The target is the CdiI immunity protein domain-containing protein from Paraburkholderia, possibly one domain of a longer protein.

Target sequence: MKYYDLGQLIGGYFNEDFDYWGNTIEELVRACASGCTPEMINATVADIDRFKSDHAGNLDAAFEQEFGYQCDPTAWEQTTEAFLDKLKRLLLSE

Starting binder, a nanobody (residues numbered straight along the chain): DVQLVESGGGSVQAGGSLRLSCAASGKDFYIFQMGWFRQAPGKEREGVAAGLFFAQKKYYADSVKGRFTVSLDNAENTVYLQMNSLKPEDTALYYCAADPYFSKGFLDEDSYDYWGQGTQVTVSS

A model of the two together, with the target as the first chain:
């Protein structure tokens, strides 16, 4: 898995059953982070950075291909880049 | 596709212990939750225990609570079931199940996409 930890965040907390954990991006990231070690948080952040670097200039299509089955950032009123940046910011503030 | 391989089944006297393991393998897969199910002869398959890889939550059927412990190893994509104080009623074919996404039905077999072939546990009196 190239983006294993990011995939776990999306698949676990940003799918059709997201409301088990909360109702906002902030609440969902907090739920994930509360069960994570610092190492898991850092790996997720690294995956976000690597995903953005790997798909520069093609970010929307790449996100849809990799995670679109589960998650559409526009449902959270975010562009793909803004969504990923917000996840990273929230993970680092934990 | 994900392939699940159970091991650790066998025969034991009542009061004994067994440890089951199940490893997930494949290419380009995510696993968020794994569970154990069992089917005794002449009965419907039932959920036994389940856990989440990315959260410290575990779920148990009432009939095994306090006797069985599920644990997960993220690095190996492996779930374990430690079965203590075994009873003849625990005799069954034990299946490992996995799902790439979180779903609320933790002990509901309809919540799991991937299944192993099962490992037999036999508890004699």
């Amino acid at each position: 898995m190239k983006y294993y930890d990011l995939g776990q965040l999306i698949g676990g907390y940003f799918n059709e059953d997201f409301d088990y954990w909360g109702n906002t991006i902030e609440e969902l990231v907090r739920a994930c982070a509360s069960g994570c070690t610092p190492e898991m948080i850092n790996a997720t952040v690294a995956d976000i950075d690597r995903f953005k670097s790997d798909h520069a200039g093609n970010l929307d299509a790449a996100f849809e291909q990799e995670f679109g089955y589960q998650c559409d950032p526009t449902a959270w009123e975010q562009t793909t880049e803004a969504f990923l940046d917000k996840l990273k910011r929230l993970l680092l503030s934990e | 596709d994900v392939q699940l391989v159970e091991s650790g089944g066998g025969s034991v006297q009542a009061g004994g212990s067994l440890r089951l393991s199940c490893a997930a393998s494949g290419k380009d897969f995510y696993i968020f939750q794994m569970g154990w199910f069992r089917q005794a002869p002449g009965k419907e398959r039932e959920g036994v225990a389940a856990g989440l890889f990315f959260a410290q939550k575990k779920y148990y059927a009432d009939s095994v609570k306090g006797r069985f412990t599920v644990s997960l190893d993220n690095a190996e994509n492996t779930v374990y079931l430690q079965m203590n104080s075994l009873k003849p009623e625990d005799t069954a074919l034990y299946y490992c199940a996995a799902d790439p996404y979180f779903s609320k039905g933790f002990l509901d077999e309809d919540s799991y996409d991937y299944w192993g072939q099962g490992t037999q546990v036999t508890v004699s009196s």

Every structure and every binding outcome described here was computed; none was measured.

The first variant carried three swaps, isoleucine in place of Phe32 (CDR1), glutamine in place of Phe54 (CDR2) and glycine in place of Tyr101 (CDR3). It was set against the starting design, and its predicted binding to the target was superior, so it became the best design so far. The starting design had no reliable modelled placement on the target, so there were no old contacts to compare. In the variant, Ile32 lay against the target's Gln8 and Gly11, Gln54 sat against Met40, and Gly101 came just within reach of Gly11, Asn15 and Gln70. The three swaps arrived together, so the gain could not be assigned to any one of them.

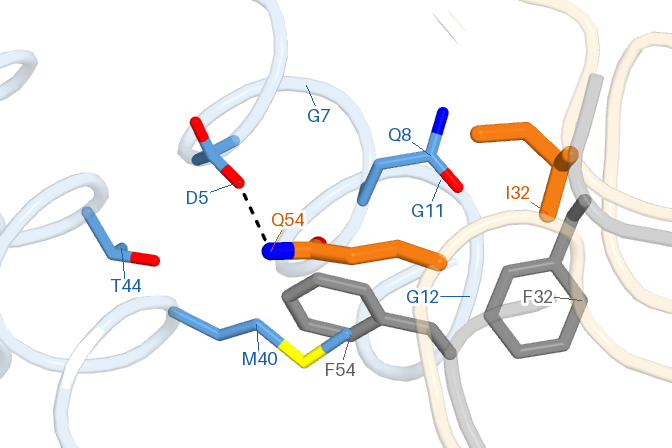
Isoleucine in place of Phe32 and glutamine in place of Phe54, near target residues Gln8, Gly11 and Met40; old side chains are gray, new ones orange and the target's residues blue. Each close-up shows one of several predicted models, with close polar atoms joined by dashes; the text counts only contacts that most of the models share.

The next swap was proline in place of Ala55, in CDR2. Its outcome for predicted engagement of the target was a loss, and the best design so far stayed as it was. Ala55 had made only a marginal contact with the target's Gly35, and with Pro55 the model no longer settled on a dependable placement. So slight a starting contact does not explain the result.

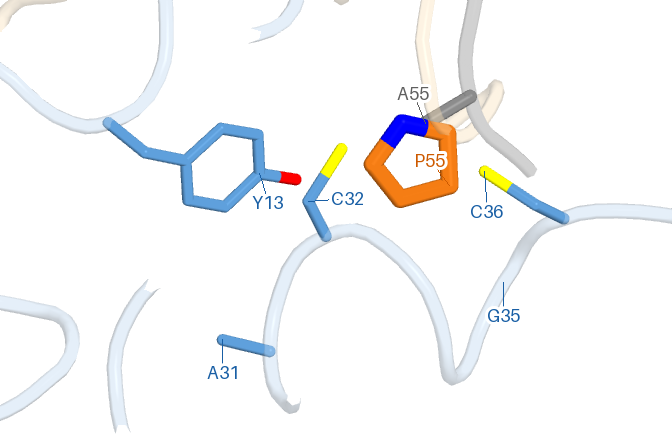
Proline in place of Ala55, with target residues Tyr13, Cys32, Gly35 and Cys36.

Another variant combined arginine in place of Phe29 (CDR1), alanine in place of Pro100 (CDR3) and histidine in place of Phe106 (CDR3). Its predicted binding to the target diminished sharply, and it was not carried forward. Before the swaps, Phe29 grazed the target's Met1, the backbone of Pro100 hydrogen-bonded to Gln70, and the Phe106 side chain rested against Tyr20. None of these contacts could be placed with confidence afterwards. Arginine and histidine are both more polar than the phenylalanines they replaced, which may have suited these spots poorly, but the three swaps were not separated.

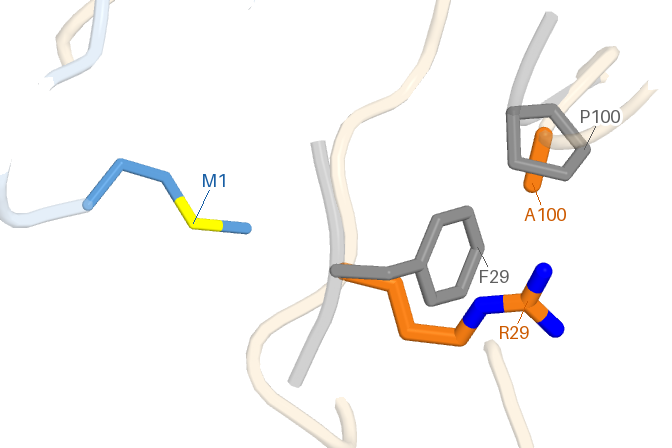
Arginine in place of Phe29 and alanine in place of Pro100, laid onto the earlier design's pose, with the target's Met1.

Three neighboring CDR2 residues changed next: phenylalanine in place of Gln54, arginine in place of Ala55 and glycine in place of Gln56. According to the prediction, this variant bound the target worse than the best design so far, which was kept. Gln54 had rested against the target's Met40, while Ala55 and Gln56 had both met Gly35, Ala55 only lightly. All three contacts went missing from the model. Arginine is far bulkier than alanine and carries a charge, a possible reason for the loss, though this variant alone could not show which swap was responsible.

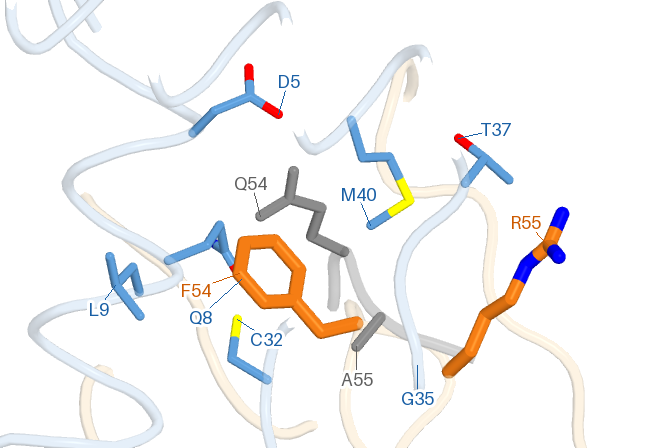
Phenylalanine in place of Gln54 and arginine in place of Ala55, near target residues Asp5, Gln8, Gly35 and Met40.

The following variant paired phenylalanine in place of Gln54 (CDR2) with tyrosine in place of Phe106 (CDR3). Set against the best design so far, its predicted binding to the target was superior, and it took over as the best. Phe54 touched the target's Asp5, Gln8, Cys32, Cys36 and Met40, where Gln54 had met only Met40, and its backbone also hydrogen-bonded to Gln8. Tyr106 stayed against Tyr20, as Phe106 had. Elsewhere, the Tyr30 side chain gained a hydrogen bond to the backbone of Tyr3, while Gln56 lost its contact with Gly35. The broad nonpolar surface of Phe54 probably helped, although the swap at 106 came with it. The result also made Phe54 an unlikely culprit in the previous variant.

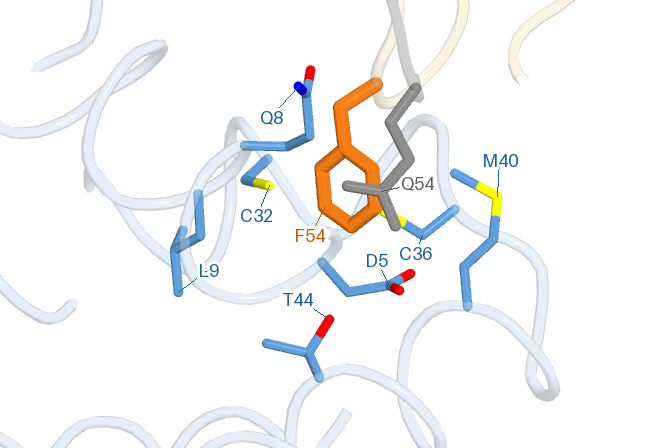
Phenylalanine in place of Gln54, with target residues Asp5, Gln8, Cys32, Cys36 and Met40.

Next came proline in place of Phe29 (CDR1), tryptophan in place of Phe53 (CDR2) and asparagine in place of Tyr106 (CDR3). The outcome of this combination for predicted engagement of the target was a heavy loss, and the best design so far did not change. Phe29 had lightly met the target's Met1 and Tyr69, Phe53 had done the same with Tyr4 and Gln8, and Tyr106 had lain against Tyr20. The model held on to none of these. Asparagine lacks the aromatic ring that had faced Tyr20, which may have contributed, but the shares of the three swaps remained unknown.

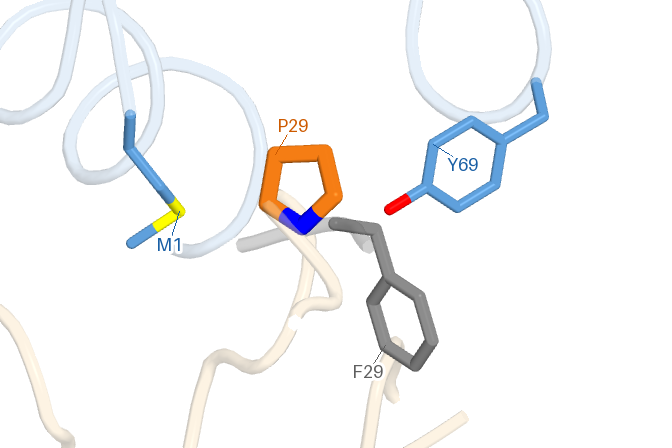
Proline in place of Phe29, laid onto the earlier design's pose, with target residues Met1 and Tyr69.

A single CDR3 swap followed, lysine in place of Phe102. The predicted binding to the target diminished greatly, and the variant was dropped. Phe102 had been a central contact: its side chain lay against the target's Gly12, Tyr20 and Trp21, while its backbone hydrogen-bonded to the backbone of Gly11 and to Asn15. With Lys102, no dependable contact was left. A charged, flexible chain is a poor substitute for an aromatic ring beside Tyr20 and Trp21, which is the likely reason.

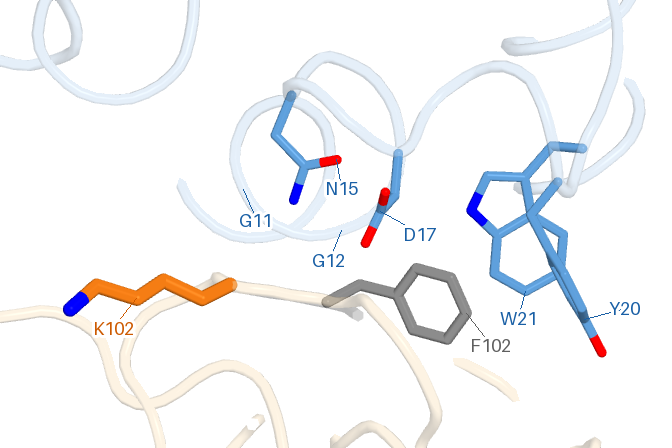
Lysine in place of Phe102, laid onto the earlier design's pose, with target residues Gly11, Gly12, Asn15, Tyr20 and Trp21.

In CDR1, phenylalanine in place of Ile32 restored the residue of the starting design. According to the prediction, this variant bound the target much worse than the best design so far, which was retained. Ile32 had sat against the target's Gln8 and Gly11, and Phe32 gave no reliable contact. Phenylalanine is larger than isoleucine, so it may simply have been too big here. Because this was a lone swap, it showed that the design depended on Ile32, at least in this background.

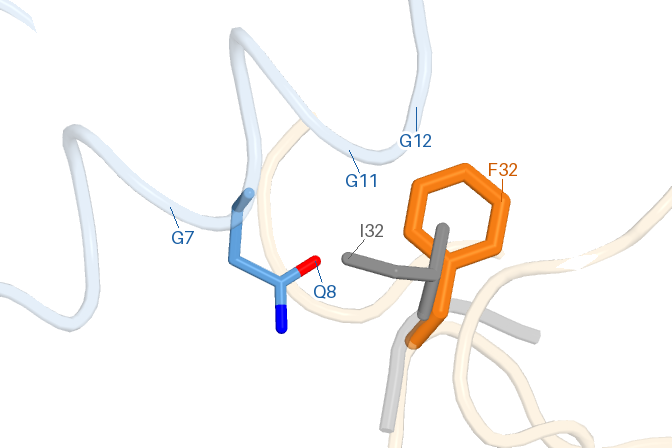
Phenylalanine in place of Ile32, with target residues Gly7, Gln8, Gly11 and Gly12.

The next variant had histidine in place of Ile31 (CDR1) and asparagine in place of Lys57 (CDR2). It was set against the best design so far, and its predicted binding to the target was far inferior, so it went no further. The backbone of Ile31 had hydrogen-bonded to the target's Gln8. The Lys57 side chain had lain along Trp21 and hydrogen-bonded to Ser34 and to the backbone of Ala31. All of this disappeared from the model. Asparagine is shorter than lysine and probably could not span the same contacts, but the effect of His31 was not isolated.

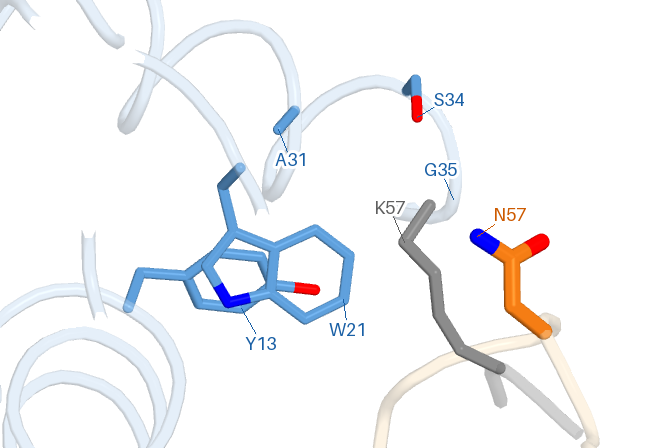
Asparagine in place of Lys57, laid onto the earlier design's pose, with target residues Trp21, Ala31, Ser34 and Gly35.

Proline in place of Ala55 was then tried again, now beside Phe54 and with Tyr106 in CDR3. The outcome of the swap for predicted engagement of the target was a large improvement, and the variant became the best design so far. Ala55 had touched only the target's Gly35, whereas Pro55 met Tyr13, Cys32, Gly35 and Cys36. The larger nonpolar side chain plausibly accounts for the wider contact. The same swap had lost when Gln54 and Phe106 were present, so its value depended on its surroundings. Phe54, which shares Cys32 and Cys36 with Pro55, may have made the difference.

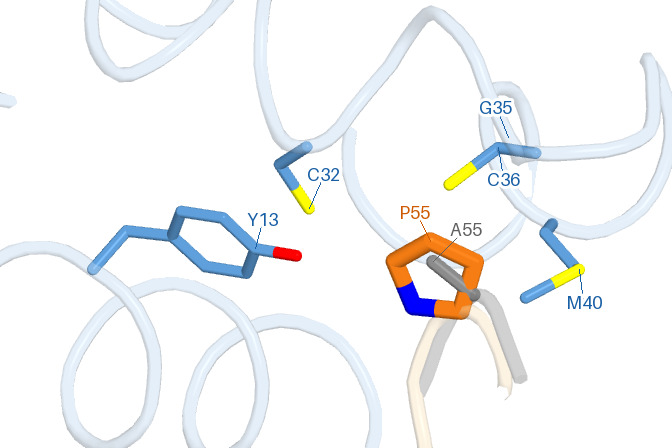
Proline in place of Ala55 in the later background, with target residues Tyr13, Cys32, Gly35 and Cys36.

In CDR3, the next swap was leucine in place of Tyr106. The predicted binding to the target was enhanced, and the variant was carried forward. The swapped position does not explain this: Tyr106 had by then only a faint contact with the target's Tyr20, and Leu106 had no lasting one. The gains appeared elsewhere. Phe29 settled against Tyr69, Asn74 in the framework hydrogen-bonded to Tyr4, and Phe102 added a contact with Asp17. Why a change at 106 should bring these about was not clear from the model.

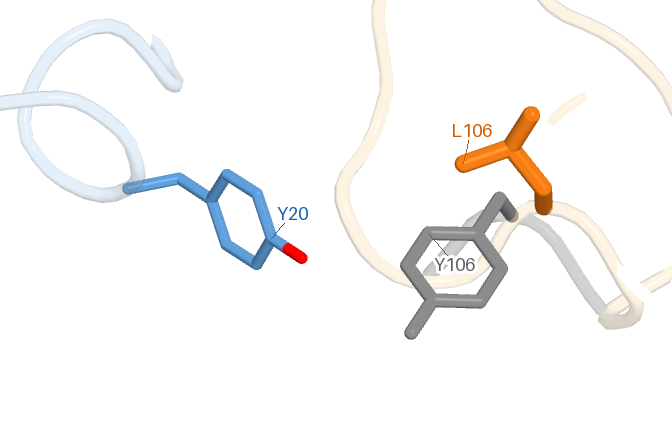
Leucine in place of Tyr106, with the target's Tyr20.

Tryptophan in place of Tyr30 came next, in CDR1. According to the prediction, the variant bound the target worse than the best design so far, which stayed in place. Tyr30 had touched the target's Met1, Tyr3, Tyr4, Gly7, Glu66 and Phe67, and its side chain had hydrogen-bonded to Glu66 and to the backbone of Tyr3. Trp30 kept Met1, Tyr4, Gly7 and Phe67 but lost Tyr3, Glu66 and both hydrogen bonds, and Phe29 came away from Tyr69. Tryptophan has the aromatic bulk but not tyrosine's hydroxyl, which probably explains much of the loss.

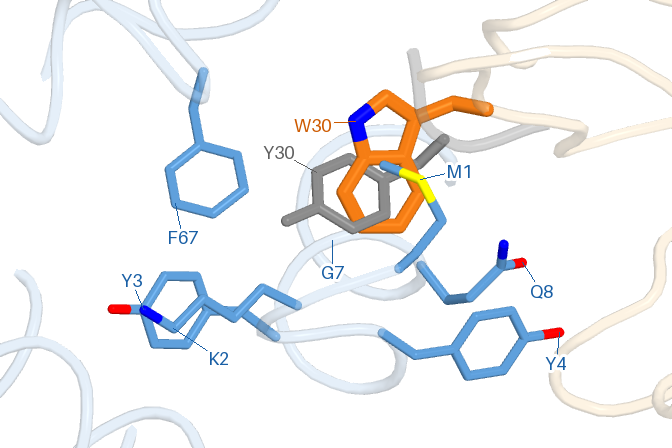
Tryptophan in place of Tyr30, with target residues Met1, Tyr3, Tyr4, Gly7 and Phe67.

The same tryptophan in place of Tyr30 was then joined by lysine in place of Phe54 in CDR2. Set against the best design so far, this variant's predicted binding to the target was far inferior, and it was set aside. Both the Tyr30 contacts and those of Phe54 with the target's Asp5, Gln8, Cys32, Cys36 and Met40 vanished from the model. Trp30 alone had cost less, so Lys54 probably added to the damage, as a charged chain would fit poorly against the nonpolar part of that surface.

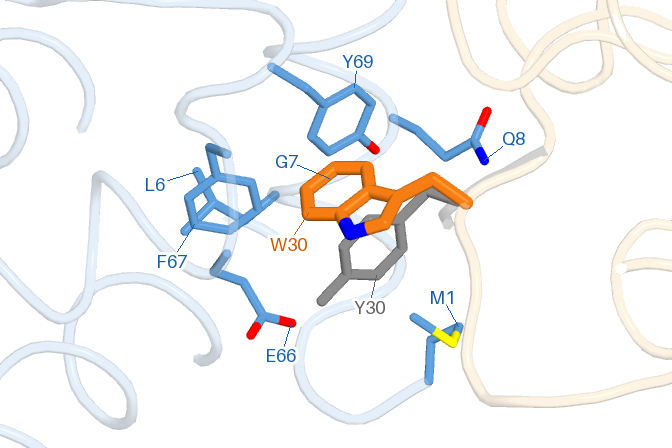
Tryptophan in place of Tyr30, laid onto the earlier design's pose, with target residues Met1, Gly7, Glu66, Phe67 and Tyr69.

Asparagine in place of Asp99, in CDR3, was the next swap. Its outcome for predicted engagement of the target was an improvement, and the variant became the best design so far. Neither Asp99 nor Asn99 held a steady contact with the target, so contacts do not explain the gain. One possibility is charge: the target is rich in aspartate and glutamate, and the swap removed a negative charge from the binder.

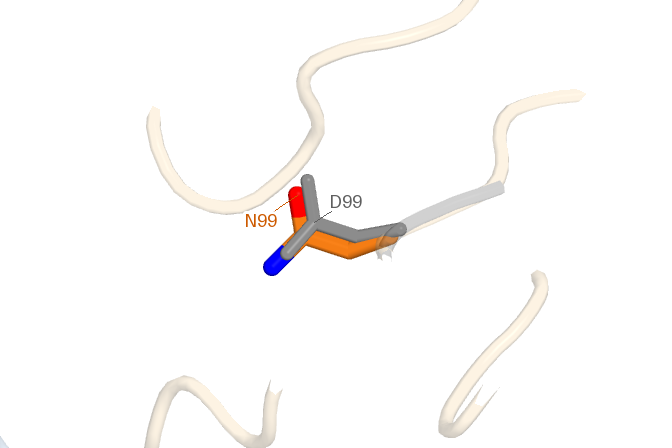
Asparagine in place of Asp99, with no target residue close enough to be drawn.

Three swaps were then combined: histidine in place of Phe29 (CDR1), lysine in place of Phe54 (CDR2) and threonine in place of Gly101 (CDR3). The predicted binding to the target diminished severely, and the best design so far was kept. There were new contacts: Lys54 formed a salt bridge with the target's Asp5, Thr101 lay against Tyr69 and Gln70, and Lys104 met Asp17. Against that, Lys54 kept Gln8 and Met40 but lost Cys32 and Cys36, and His29 exchanged Tyr69 for a weak contact with Met1. The backbone hydrogen bonds from Pro100 to Gln70 and from Phe102 to Asn15 also went. The salt bridge evidently did not make up for the combined losses, whose shares were not separated.

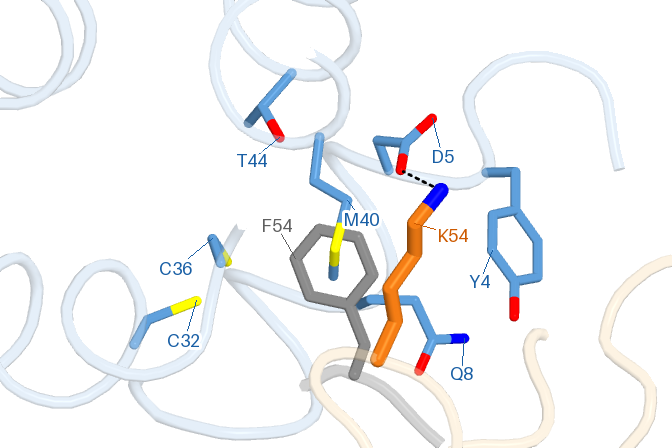
Lysine in place of Phe54, with target residues Asp5, Gln8, Cys32, Cys36 and Met40.

Another triple variant had tryptophan in place of Phe29 (CDR1), valine in place of Pro100 (CDR3) and arginine in place of Gly101 (CDR3). According to the prediction, it bound the target about as well as the best design so far, which therefore remained the reference. Trp29 stayed against the target's Tyr69, as one aromatic residue standing in for another. Val100 made light contact with Tyr69 and Gln70 in place of the backbone hydrogen bond to Gln70, and Arg101 kept the same marginal contacts as Gly101, with Gly11, Asn15 and Gln70. The Tyr30 side chain lost its hydrogen bond to the backbone of Tyr3, and the Phe102 backbone lost its bond to Asn15. Any cost from these losses was apparently small or offset.

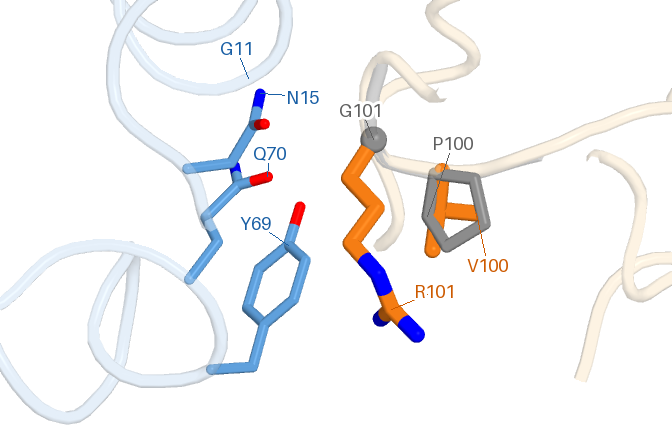
Valine in place of Pro100 and arginine in place of Gly101, with target residues Gly11, Asn15, Tyr69 and Gln70.

The next variant put glutamate in place of Tyr30 (CDR1) and serine in place of Gly101 (CDR3). Set against the best design so far, its predicted binding to the target was inferior, and it was not adopted. The Glu30 side chain gained hydrogen bonds to the side chain and backbone of the target's Gln8, and Ser101 gained one to Gln70. But Glu30 kept only Met1, Tyr4 and Gly7 of Tyr30's packing, losing Tyr3, Glu66 and Phe67 along with all of its earlier hydrogen bonds. Phe29 left Tyr69, Asn74 no longer lay against Tyr4, and the Phe102 backbone lost Asn15, while Lys104 gained Asp17. A negative charge near Glu66 was probably unfavorable, though Ser101 was not tested alone.

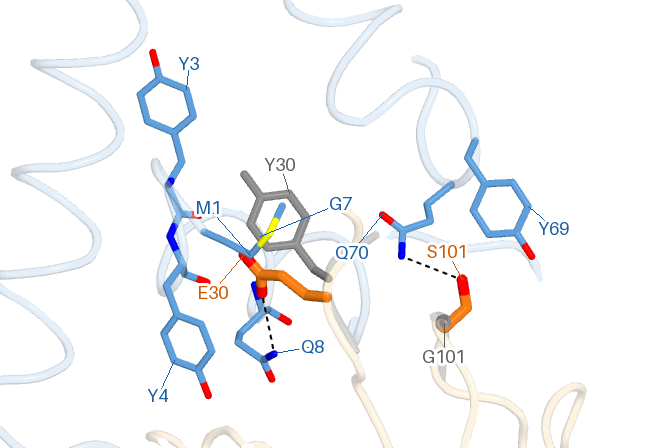
Glutamate in place of Tyr30 and serine in place of Gly101, with target residues Met1, Tyr3, Tyr4, Gln8 and Gln70.

The overall best was the variant with asparagine in place of Asp99, predicted to bind far better than the starting design. It differed from the start by Ile32, Pro55, Asn99, Gly101 and Leu106.

Final binder: DVQLVESGGGSVQAGGSLRLSCAASGKDFYIIQMGWFRQAPGKEREGVAAGLFFPQKKYYADSVKGRFTVSLDNAENTVYLQMNSLKPEDTALYYCAANPGFSKGLLDEDSYDYWGQGTQVTVSS

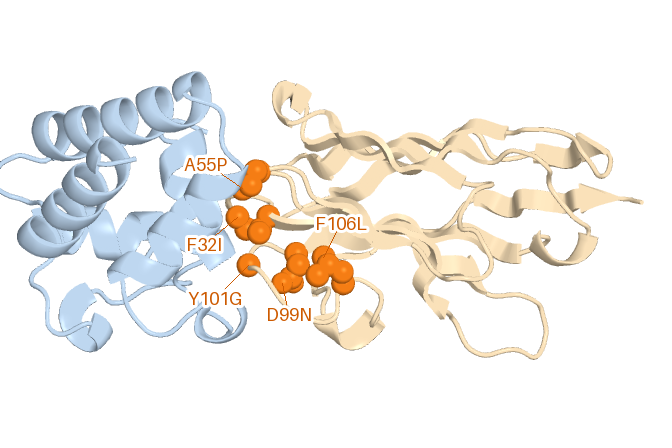
The whole final complex, with the target in pale blue, the binder in pale orange and the side chains that differ from the start as orange spheres.

For this target, the predictions favored a binder with a few well-placed aromatic and nonpolar side chains. Phe102 belonged beside Tyr20 and Trp21, and lysine there was very costly. Position 30 called for tyrosine, which combined a ring with hydrogen bonds; tryptophan alone did worse, as did glutamate alongside a second swap. Position 32 favored isoleucine over the larger phenylalanine. In CDR2, Phe54 and Pro55 worked together over Cys32, Cys36 and their neighbors. Proline at 55 lost in the earlier background with Gln54, so the two positions are best considered together. Lys57, reaching Trp21, appeared worth keeping, though its only replacement was tested along with another swap.

Other positions were more forgiving or less clear. Position 29 seemed to accept phenylalanine or tryptophan, while arginine, proline and histidine appeared only in combinations that lost. Valine at 100 and arginine at 101 were tolerated together. Position 106 did best with leucine, despite its lack of steady contact, and Asn99 was favored over aspartate for reasons the contacts do not show. The predictions advise against placing a charge where Phe54 or Phe102 sits, even when it can form a salt bridge, and suggest caution in adding negative charge to a binder for so acidic a target.